# Designing a minibinder for an archaeal peptidase

The target is the peptidase S24/S26A/S26B/S26C domain-containing protein from Candidatus Woesearchaeota archaeon, possibly just one domain of it.

Target sequence: MIKRFKVNGHSMEPAFYDGDNLIFSSLFFNLNEGDVIVFNSDGRDYLKRIKKAAGNQLVVSGDNKSHSRTFNISSNKIKGKLLMKY

Starting binder, the initial baseline: GRRREREADAAANARFRAFLRRHPTPEARRRYVREEERERIEAVAADPSLTPREKRRVERFLRRLGRLLRRARGAGRRVTDREVDRLMAEFARQ

Predicted structure:
């Protein structure tokens, strides 16, 4: 499945800015360090970059250190991986 | 709110103008878009978790989006949400 995602907030600056239009795919299963992903936690979608991957466990955070949270998640929480920004 | 939307629009336009300065000719803009398209298609082709049918569907979408982006960016404009919505609807029907 391919879906649009509009960036909300500043946690991924300077790579992505508030209001940027992104296209994500749920058809990708190759998850590597540096990939940008969307995951759901507690009913909210988060846009983050994979910083470390060890088996099914991922450390993800935003690119903007002053506005970024870090999450430790299982790969089964991933809703999609970035295909393109337009 | 309205103020935040205007600031985001202005920032997005400024970033797009910077792209145009880095790629000053229509051909340079199209070349950049073609390279991104190639990279994405190669990543899809290399994904062992996708069936051949899934690969073909996503590759078709990427080629159509790349064509749309080349047309718009080559002409020095941003692609519109309506143009992308049309492609998304086509993909959903397959």
């Amino acid at each position: 499945m391919i879906k649009r995602f509009k960036v909300n907030g500043h946690s991924m600056e300077p790579a992505f800015y508030d209001g940027d239009n992104l296209i994500f795919s749920s058809l990708f299963f190759n998850l590597n360090e540096g990939d940008v992903i969307v995951f759901n936690s507690d009913g909210r979608d988060y846009l983050k970059r994979i910083k470390k991957a060890a088996g099914n466990q991922l450390v993800v955070s935003g690119d903007n250190k002053s506005h970024s949270r870090t999450f430790n998640i299982s790969s089964n929480k991933i809703k999609g991986k970035l295909l393109m920004k337009y | 709110g309205r103020r935040r939307e205007r600031e985001a629009d202005a920032a997005a336009n400024a970033r797009f103008r910077a792209f145009l300065r880095r790629h000053p000719t229509p051909e340079a803009r199209r070349r950049y878009v073609r390279e991104e398209e190639r990279e994405r298609i190669e990543a899809v082709a290399a994904d062992p978790s996708l069936t051949p049918r899934e690969k073909r569907r996503v590759e078709r979408f990427l080629r159509r989006l790349g064509r749309l982006l080349r047309r718009a960016r080559g002409a020095g404009r941003r692609v519109t949400d309506r143009e992308v919505d049309r492609l998304m609807a086509e993909f959903a029907r397959q």

All structures and binding effects described here come from computer modelling, not from experiments.

## Helices 2 to 4 and the two ends of the target chain

The first variant combines the binder edits L65→H and F91→R, and predicted affinity decreases sharply. In the baseline, L65 in helix 3 rests against the target's M84, and F91 in helix 4 covers its M1 and I2. The variant cannot be placed reliably on the target. Polar side chains plausibly suit these hydrophobic spots poorly, though either edit could be responsible.

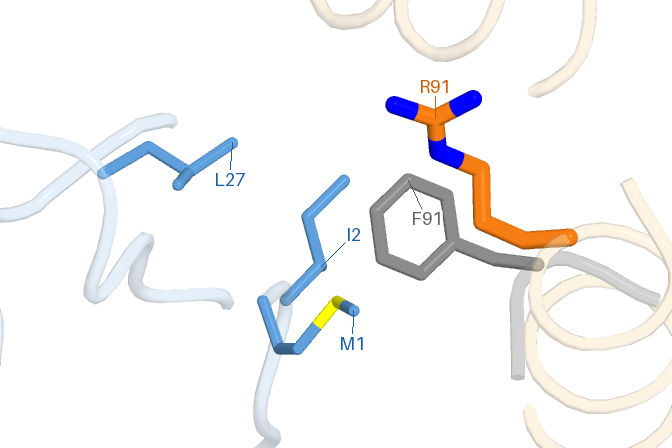
F91→R near the target's M1, I2 and L27, with the old side chain gray, the new one orange and target residues blue. Each close-up shows one of several predicted models, with close polar atoms joined by dashes; some don't hold up in repeat predictions, and the text doesn't count them.

E36→K, in helix 2, leaves predicted affinity about the same. Both side chains only graze the target's M84, which may be why reversing the charge matters so little. The baseline stays.

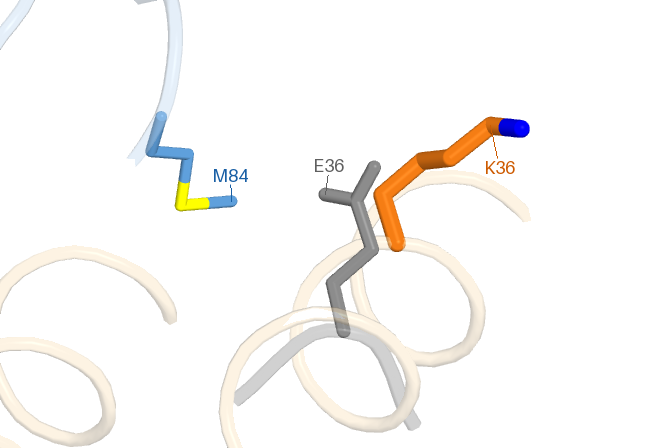
E36→K beside the target's M84.

With E36→G and D85→S, the ranking is again essentially unchanged. Glycine gives up the faint contact with the target's M84. In helix 4, serine replaces a salt bridge to the target's R4 with a hydrogen bond, so a neutral polar partner seems adequate. Neither edit is kept.

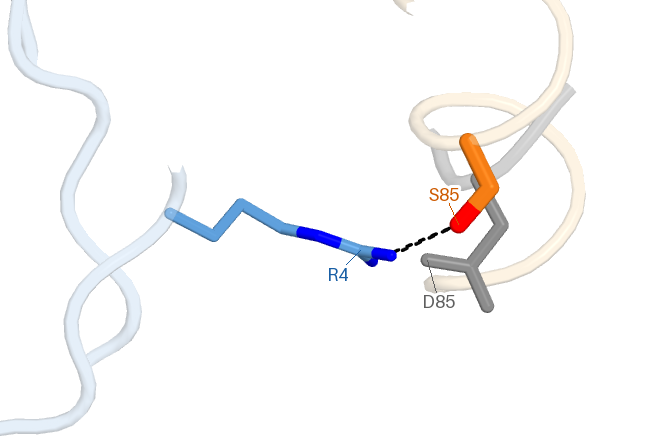
D85→S beside the target's R4.

The helix 3 pair L62→F and R73→F gives a much poorer predicted binder. Originally, L62 lies against the target's L83, and R73 hydrogen bonds to the backbone of its Y86. The variant yields no trustworthy complex. A rigid ring may fit badly in the leucine's space, and phenylalanine cannot supply arginine's hydrogen bond, but these effects are not separated.

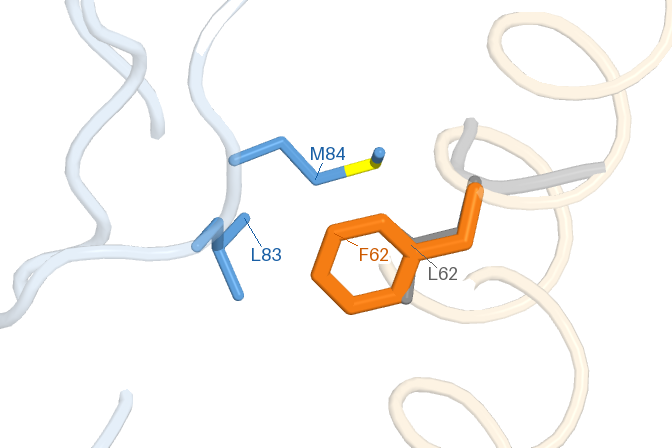
L62→F near the target's L83 and M84, with the variant superimposed on the earlier pose.

R40→E and V44→L, both in helix 2, are expected to reduce affinity greatly. The baseline's R40 leans on the target's M84, while V44 makes no consistent contact. An acid beside methionine or crowding from the larger leucine might be the problem, but the modelled binding position is too uncertain to tell.

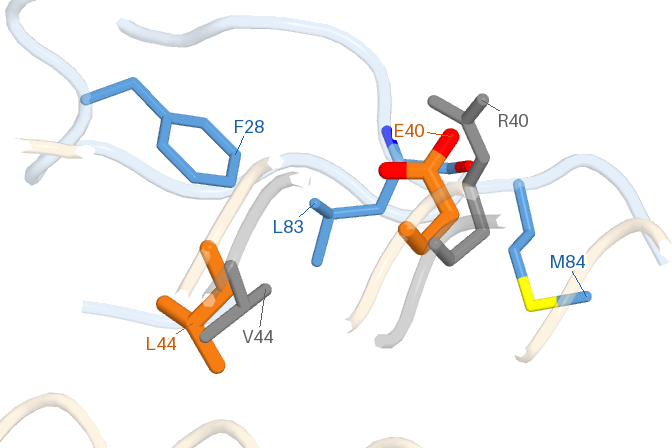
R40→E and V44→L near the target's F28, L83 and M84.

The variant with V84→A and F91→Y, both in helix 4, ranks worse. Alanine still touches the target's Y86, and tyrosine covers its M1 and I2 as phenylalanine did. Some packing appears elsewhere, but the binder's D81 loses its hydrogen bonds to the target's R4 and Y86. Helix 4 may sit differently, although this pair alone cannot show which edit matters.

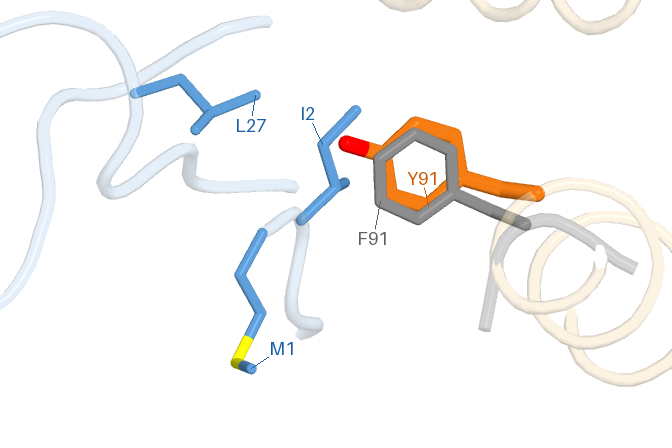
F91→Y near the target's M1, I2 and L27.

Predicted affinity decreases with L69→Y in helix 3 and V79→E in the following loop. The baseline's V79 packs against the target's Y86, while L69 only brushes its M84 and Y86. In the variant, the binder sits differently: glutamate loses the Y86 contact, and tyrosine meets the target's L27 and hydrogen bonds to its backbone. Those new contacts apparently do not make up for the old arrangement.

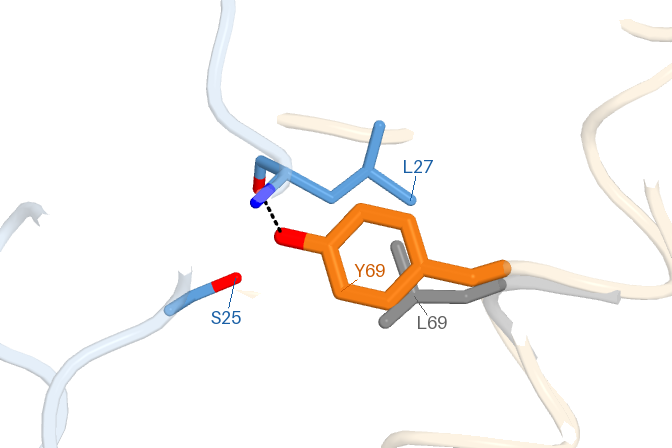
L69→Y near the target's S25 and L27, with the old binder superimposed on the new pose.

## Helix 1 and the target's polar loops

Next come the binder edits R4→Y in helix 1 and E54→K in helix 3, with no appreciable change in predicted affinity. Tyrosine hydrogen bonds to the target's N8 and D18, which arginine only skimmed, while lysine loses a marginal contact with its L27. Hydrogen bonds at an exposed edge often gain little because they replace bonds to water.

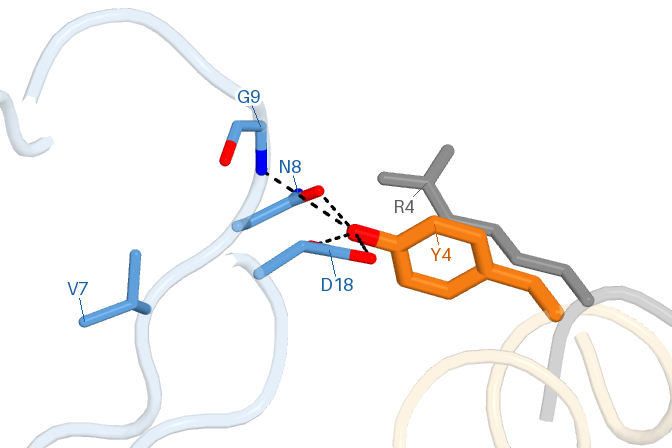
The binder's R4→Y near the target's V7, N8, G9 and D18, with the old binder superimposed on the new pose.

On its own, R4→N also ranks level with the baseline. The shorter asparagine has no lasting contact with the target, suggesting that this binder position contributes little. The starting design remains the baseline.

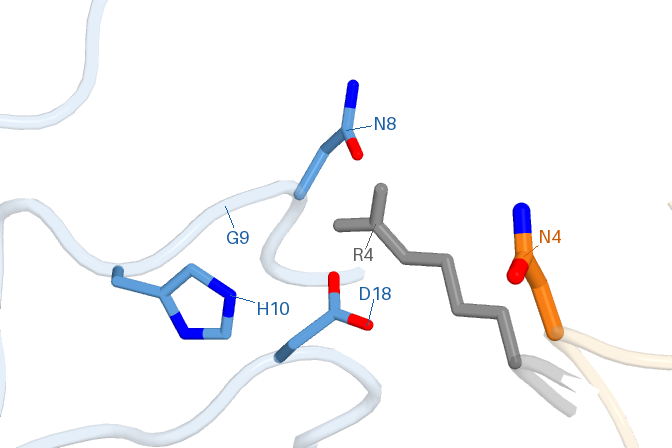
The binder's R4→N near the target's N8, G9, H10 and D18.

## Helix 4 and the target's N-terminal strand

V84→A alone is expected to hurt. Alanine still reaches the target's Y86, but the backbone hydrogen bond between the binder's D81 and the target's R4 disappears, while a few contacts form elsewhere. Valine's two extra methyl groups probably fill this space better. This edit could also account for the earlier decline when it was paired with F91→Y.

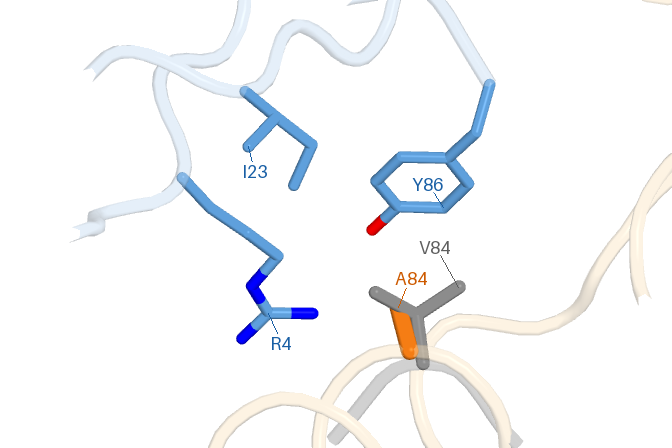
V84→A among the target's R4, I23 and Y86.

With M88→I and F91→I, predicted affinity increases, and this variant becomes the baseline. I88 retains methionine's contacts with the target's I2 and K3, whereas I91 leaves I2 and only grazes M1. The binder's E54 and R57 now touch the target's L27 and M1, respectively, and its D81 trades the backbone bond to the target's R4 for a salt bridge. A stiffer, branched residue at 88 may seat the helix better, but neither edit is isolated.

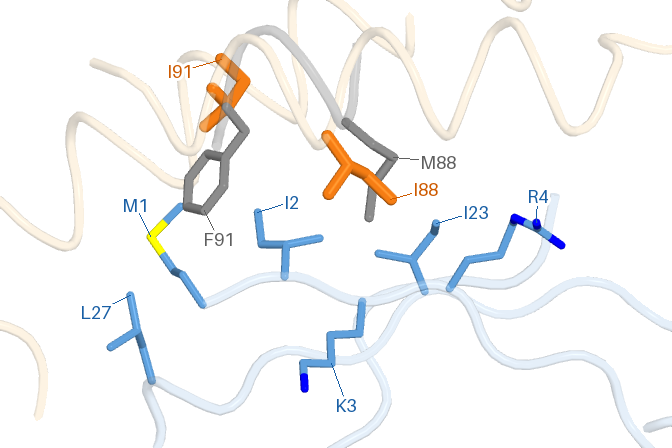
M88→I and F91→I near the target's M1, I2, K3, R4, I23 and L27.

A variant carrying R57→G, R73→H, R82→E and V84→A ranks worse. In helix 3, glycine loses the contact with the target's M1, and histidine loses the hydrogen bond to its Y86 backbone. Position 82 stays out of contact, while alanine at 84 keeps the target's Y86 but no longer reaches its R4. The decline fits the earlier V84→A result, though the other edits may contribute.

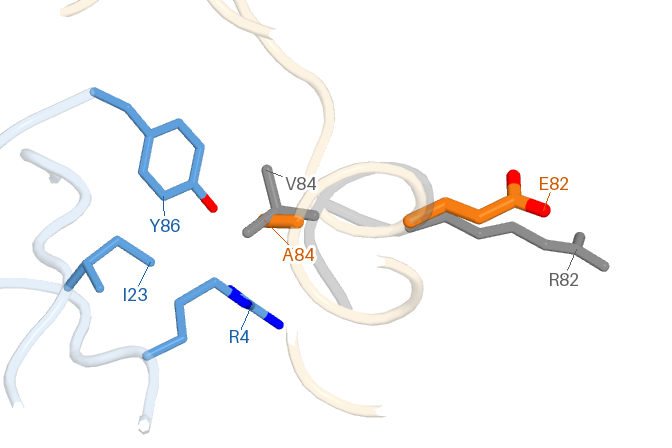
V84→A and R82→E, shown with the target's R4, I23 and Y86.

I91→Y is expected to enhance affinity and is carried forward. Where isoleucine hardly reached the target's M1, tyrosine packs against its I2. The binder's L65 and V84 also gain contact with the target's I23, although peripheral contacts with its M1, K6 and L27 fade. The ring seems to complete a hydrophobic cluster around I2 and I23, further suggesting that V84→A was the liability when first paired with tyrosine here.

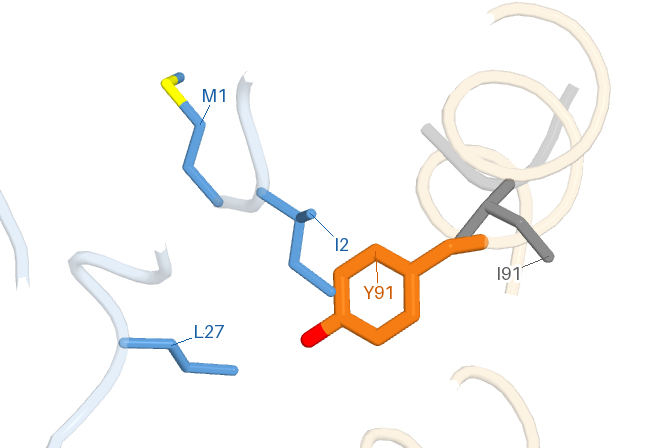
I91→Y near the target's M1, I2 and L27.

## The rim of the hydrophobic patch

R15→W in helix 1 and S49→Q in the loop after helix 2 make a poorer predicted binder. R15 packs against the target's Y17, hydrogen bonds to its D18 backbone and forms a salt bridge with its D20. Tryptophan gives up all of this and lies against the target's K85. Glutamine still touches the target's F29 but loses serine's hydrogen bonds to the F29 and N30 backbone. Either loss of polar pairing could explain the result.

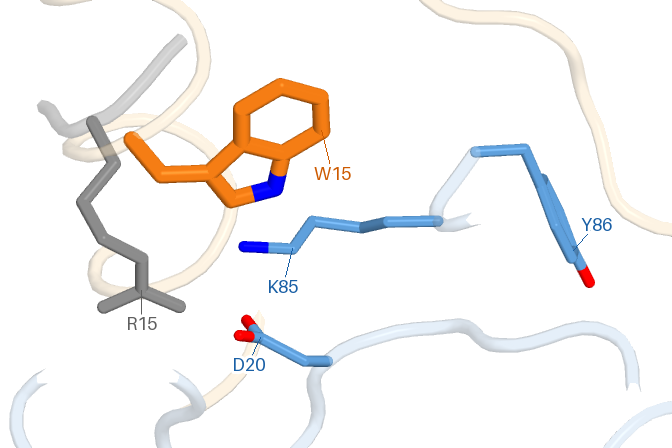
R15→W near the target's D20, K85 and Y86, with the old binder superimposed on the new pose.

Predicted affinity decreases steeply for R40→Y with T80→V. Both new residues touch more of the target: tyrosine adds L83 to the existing M84 contact, and valine, in the loop before helix 4, presses against Y86. However, the binder's V79 loses the target's Y86, and its V84 loses the target's R4 and I23. The added packing, and new hydrogen bonds elsewhere, may come at the cost of more valuable contacts.

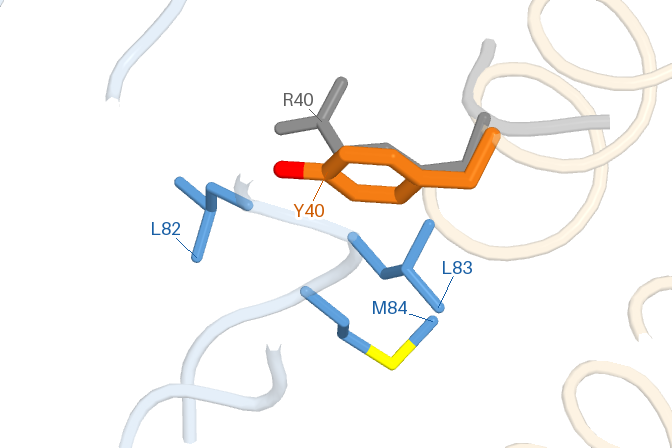
R40→Y beside the target's L82, L83 and M84.

P48→D with A92→E ranks better, and both edits enter the baseline. In the loop after helix 2, aspartate makes less contact with the target's N30 than proline did. Near the binder's C-terminus, alanine had no regular partner, but glutamate lies against the target's M1 and hydrogen bonds to its I2 backbone. This may help secure the end of helix 4, though the loop edit could matter too.

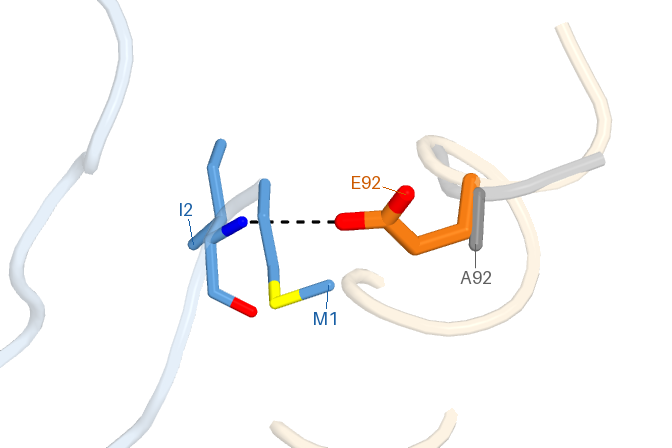
A92→E beside the target's M1 and I2.

The single edit E54→Y is expected to reduce affinity. Tyrosine packs against the target's L27, which glutamate only brushed. Meanwhile, the binder's L50 loses L27, and its L65 and V84 lose the target's I23. Despite gains elsewhere, the bulky ring appears to compete with L50 and disturb the central packing.

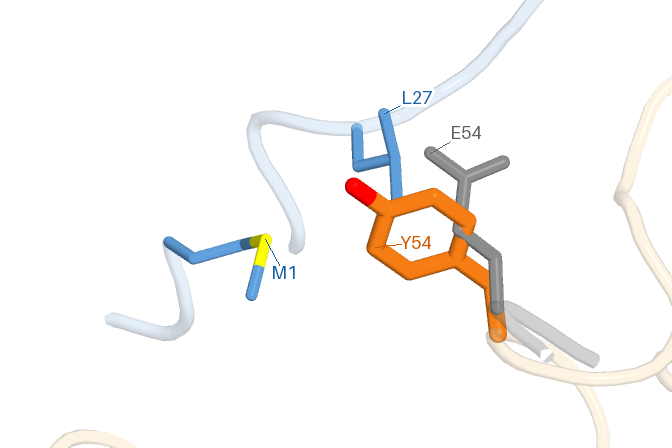
E54→Y near the target's M1 and L27.

R22→E in helix 1 and E39→R in helix 2 leave the ranking much as it is. Neither position engages the target before or after, and the pair preserves net charge, so little effect is unsurprising. The baseline stays.

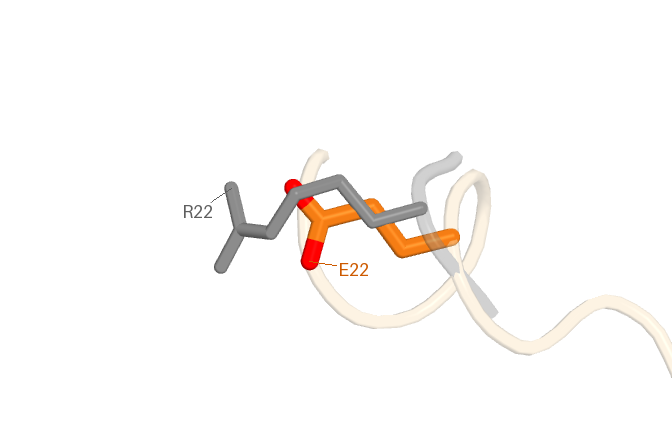
R22→E, with no target residue close enough to be drawn.

Combining G1→S, Y32→D, R40→A and E54→Q gives a better predicted binder, which becomes the baseline. Positions 1 and 32 remain out of contact, glutamine still only grazes the target's L27, and alanine preserves the contact with its M84. The binder's V44, D47 and L50 now pack against the target's F28, while I88 loses the target's K3. A smaller residue at 40 may let helix 2 and its loop settle closer, but no edit can be credited individually.

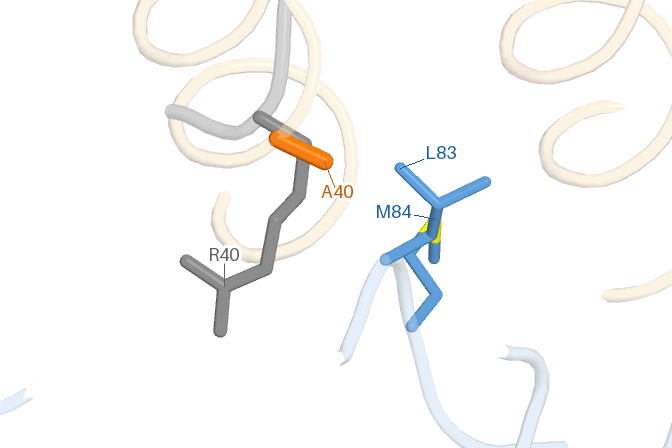
R40→A beside the target's L83 and M84.

## What the target asks of a binder

The best design carries G1→S, Y32→D, R40→A, P48→D, E54→Q, M88→I, F91→Y and A92→E. It ranks far better than the starting binder, and its interface is modelled with confidence.

Final sequence: SRRREREADAAANARFRAFLRRHPTPEARRRDVREEEREAIEAVAADDSLTPRQKRRVERFLRRLGRLLRRARGAGRRVTDREVDRLIAEYERQ

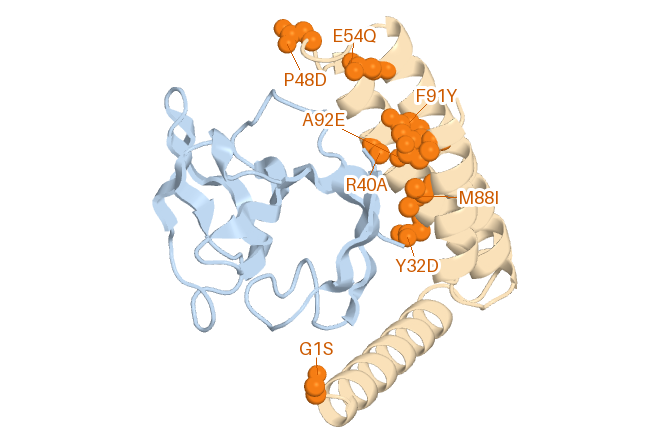
The whole final complex, with the target pale blue, the binder pale orange and side chains that differ from the start as orange spheres.

The predictions favor a closely fitted hydrophobic center. The binder's V58, F61, L62 and L65 cover the target's I2, I23, L83 and M84. In helix 4, valine at 84 is preferred to alanine, and I88 with an aromatic Y91 suits the target's I2. The binder's L69, V79 and V84 surround the target's Y86, while A40 meets its M84, and V44 and L50 meet its F28.

At the rim, the predictions favor keeping matched polar groups: the binder's R15 against the target's D18 and D20, S49 against its F29 backbone, and D81 and D85 against its R4, although serine is tolerated at 85. E92 is less certain, since its contacts are not evident in the final model. Binder positions 4, 22, 36 and 39 appear permissive.

The modelled results argue against shrinking the binder's V84 or placing tyrosine at 54. Less conclusively, because the edits came in pairs, they discourage polar or charged residues at 65, 79 and 91, an acid at 40, and bulky rings at 15, 40, 62, 69 and 73. Added contacts are expected to help only if the central packing is preserved.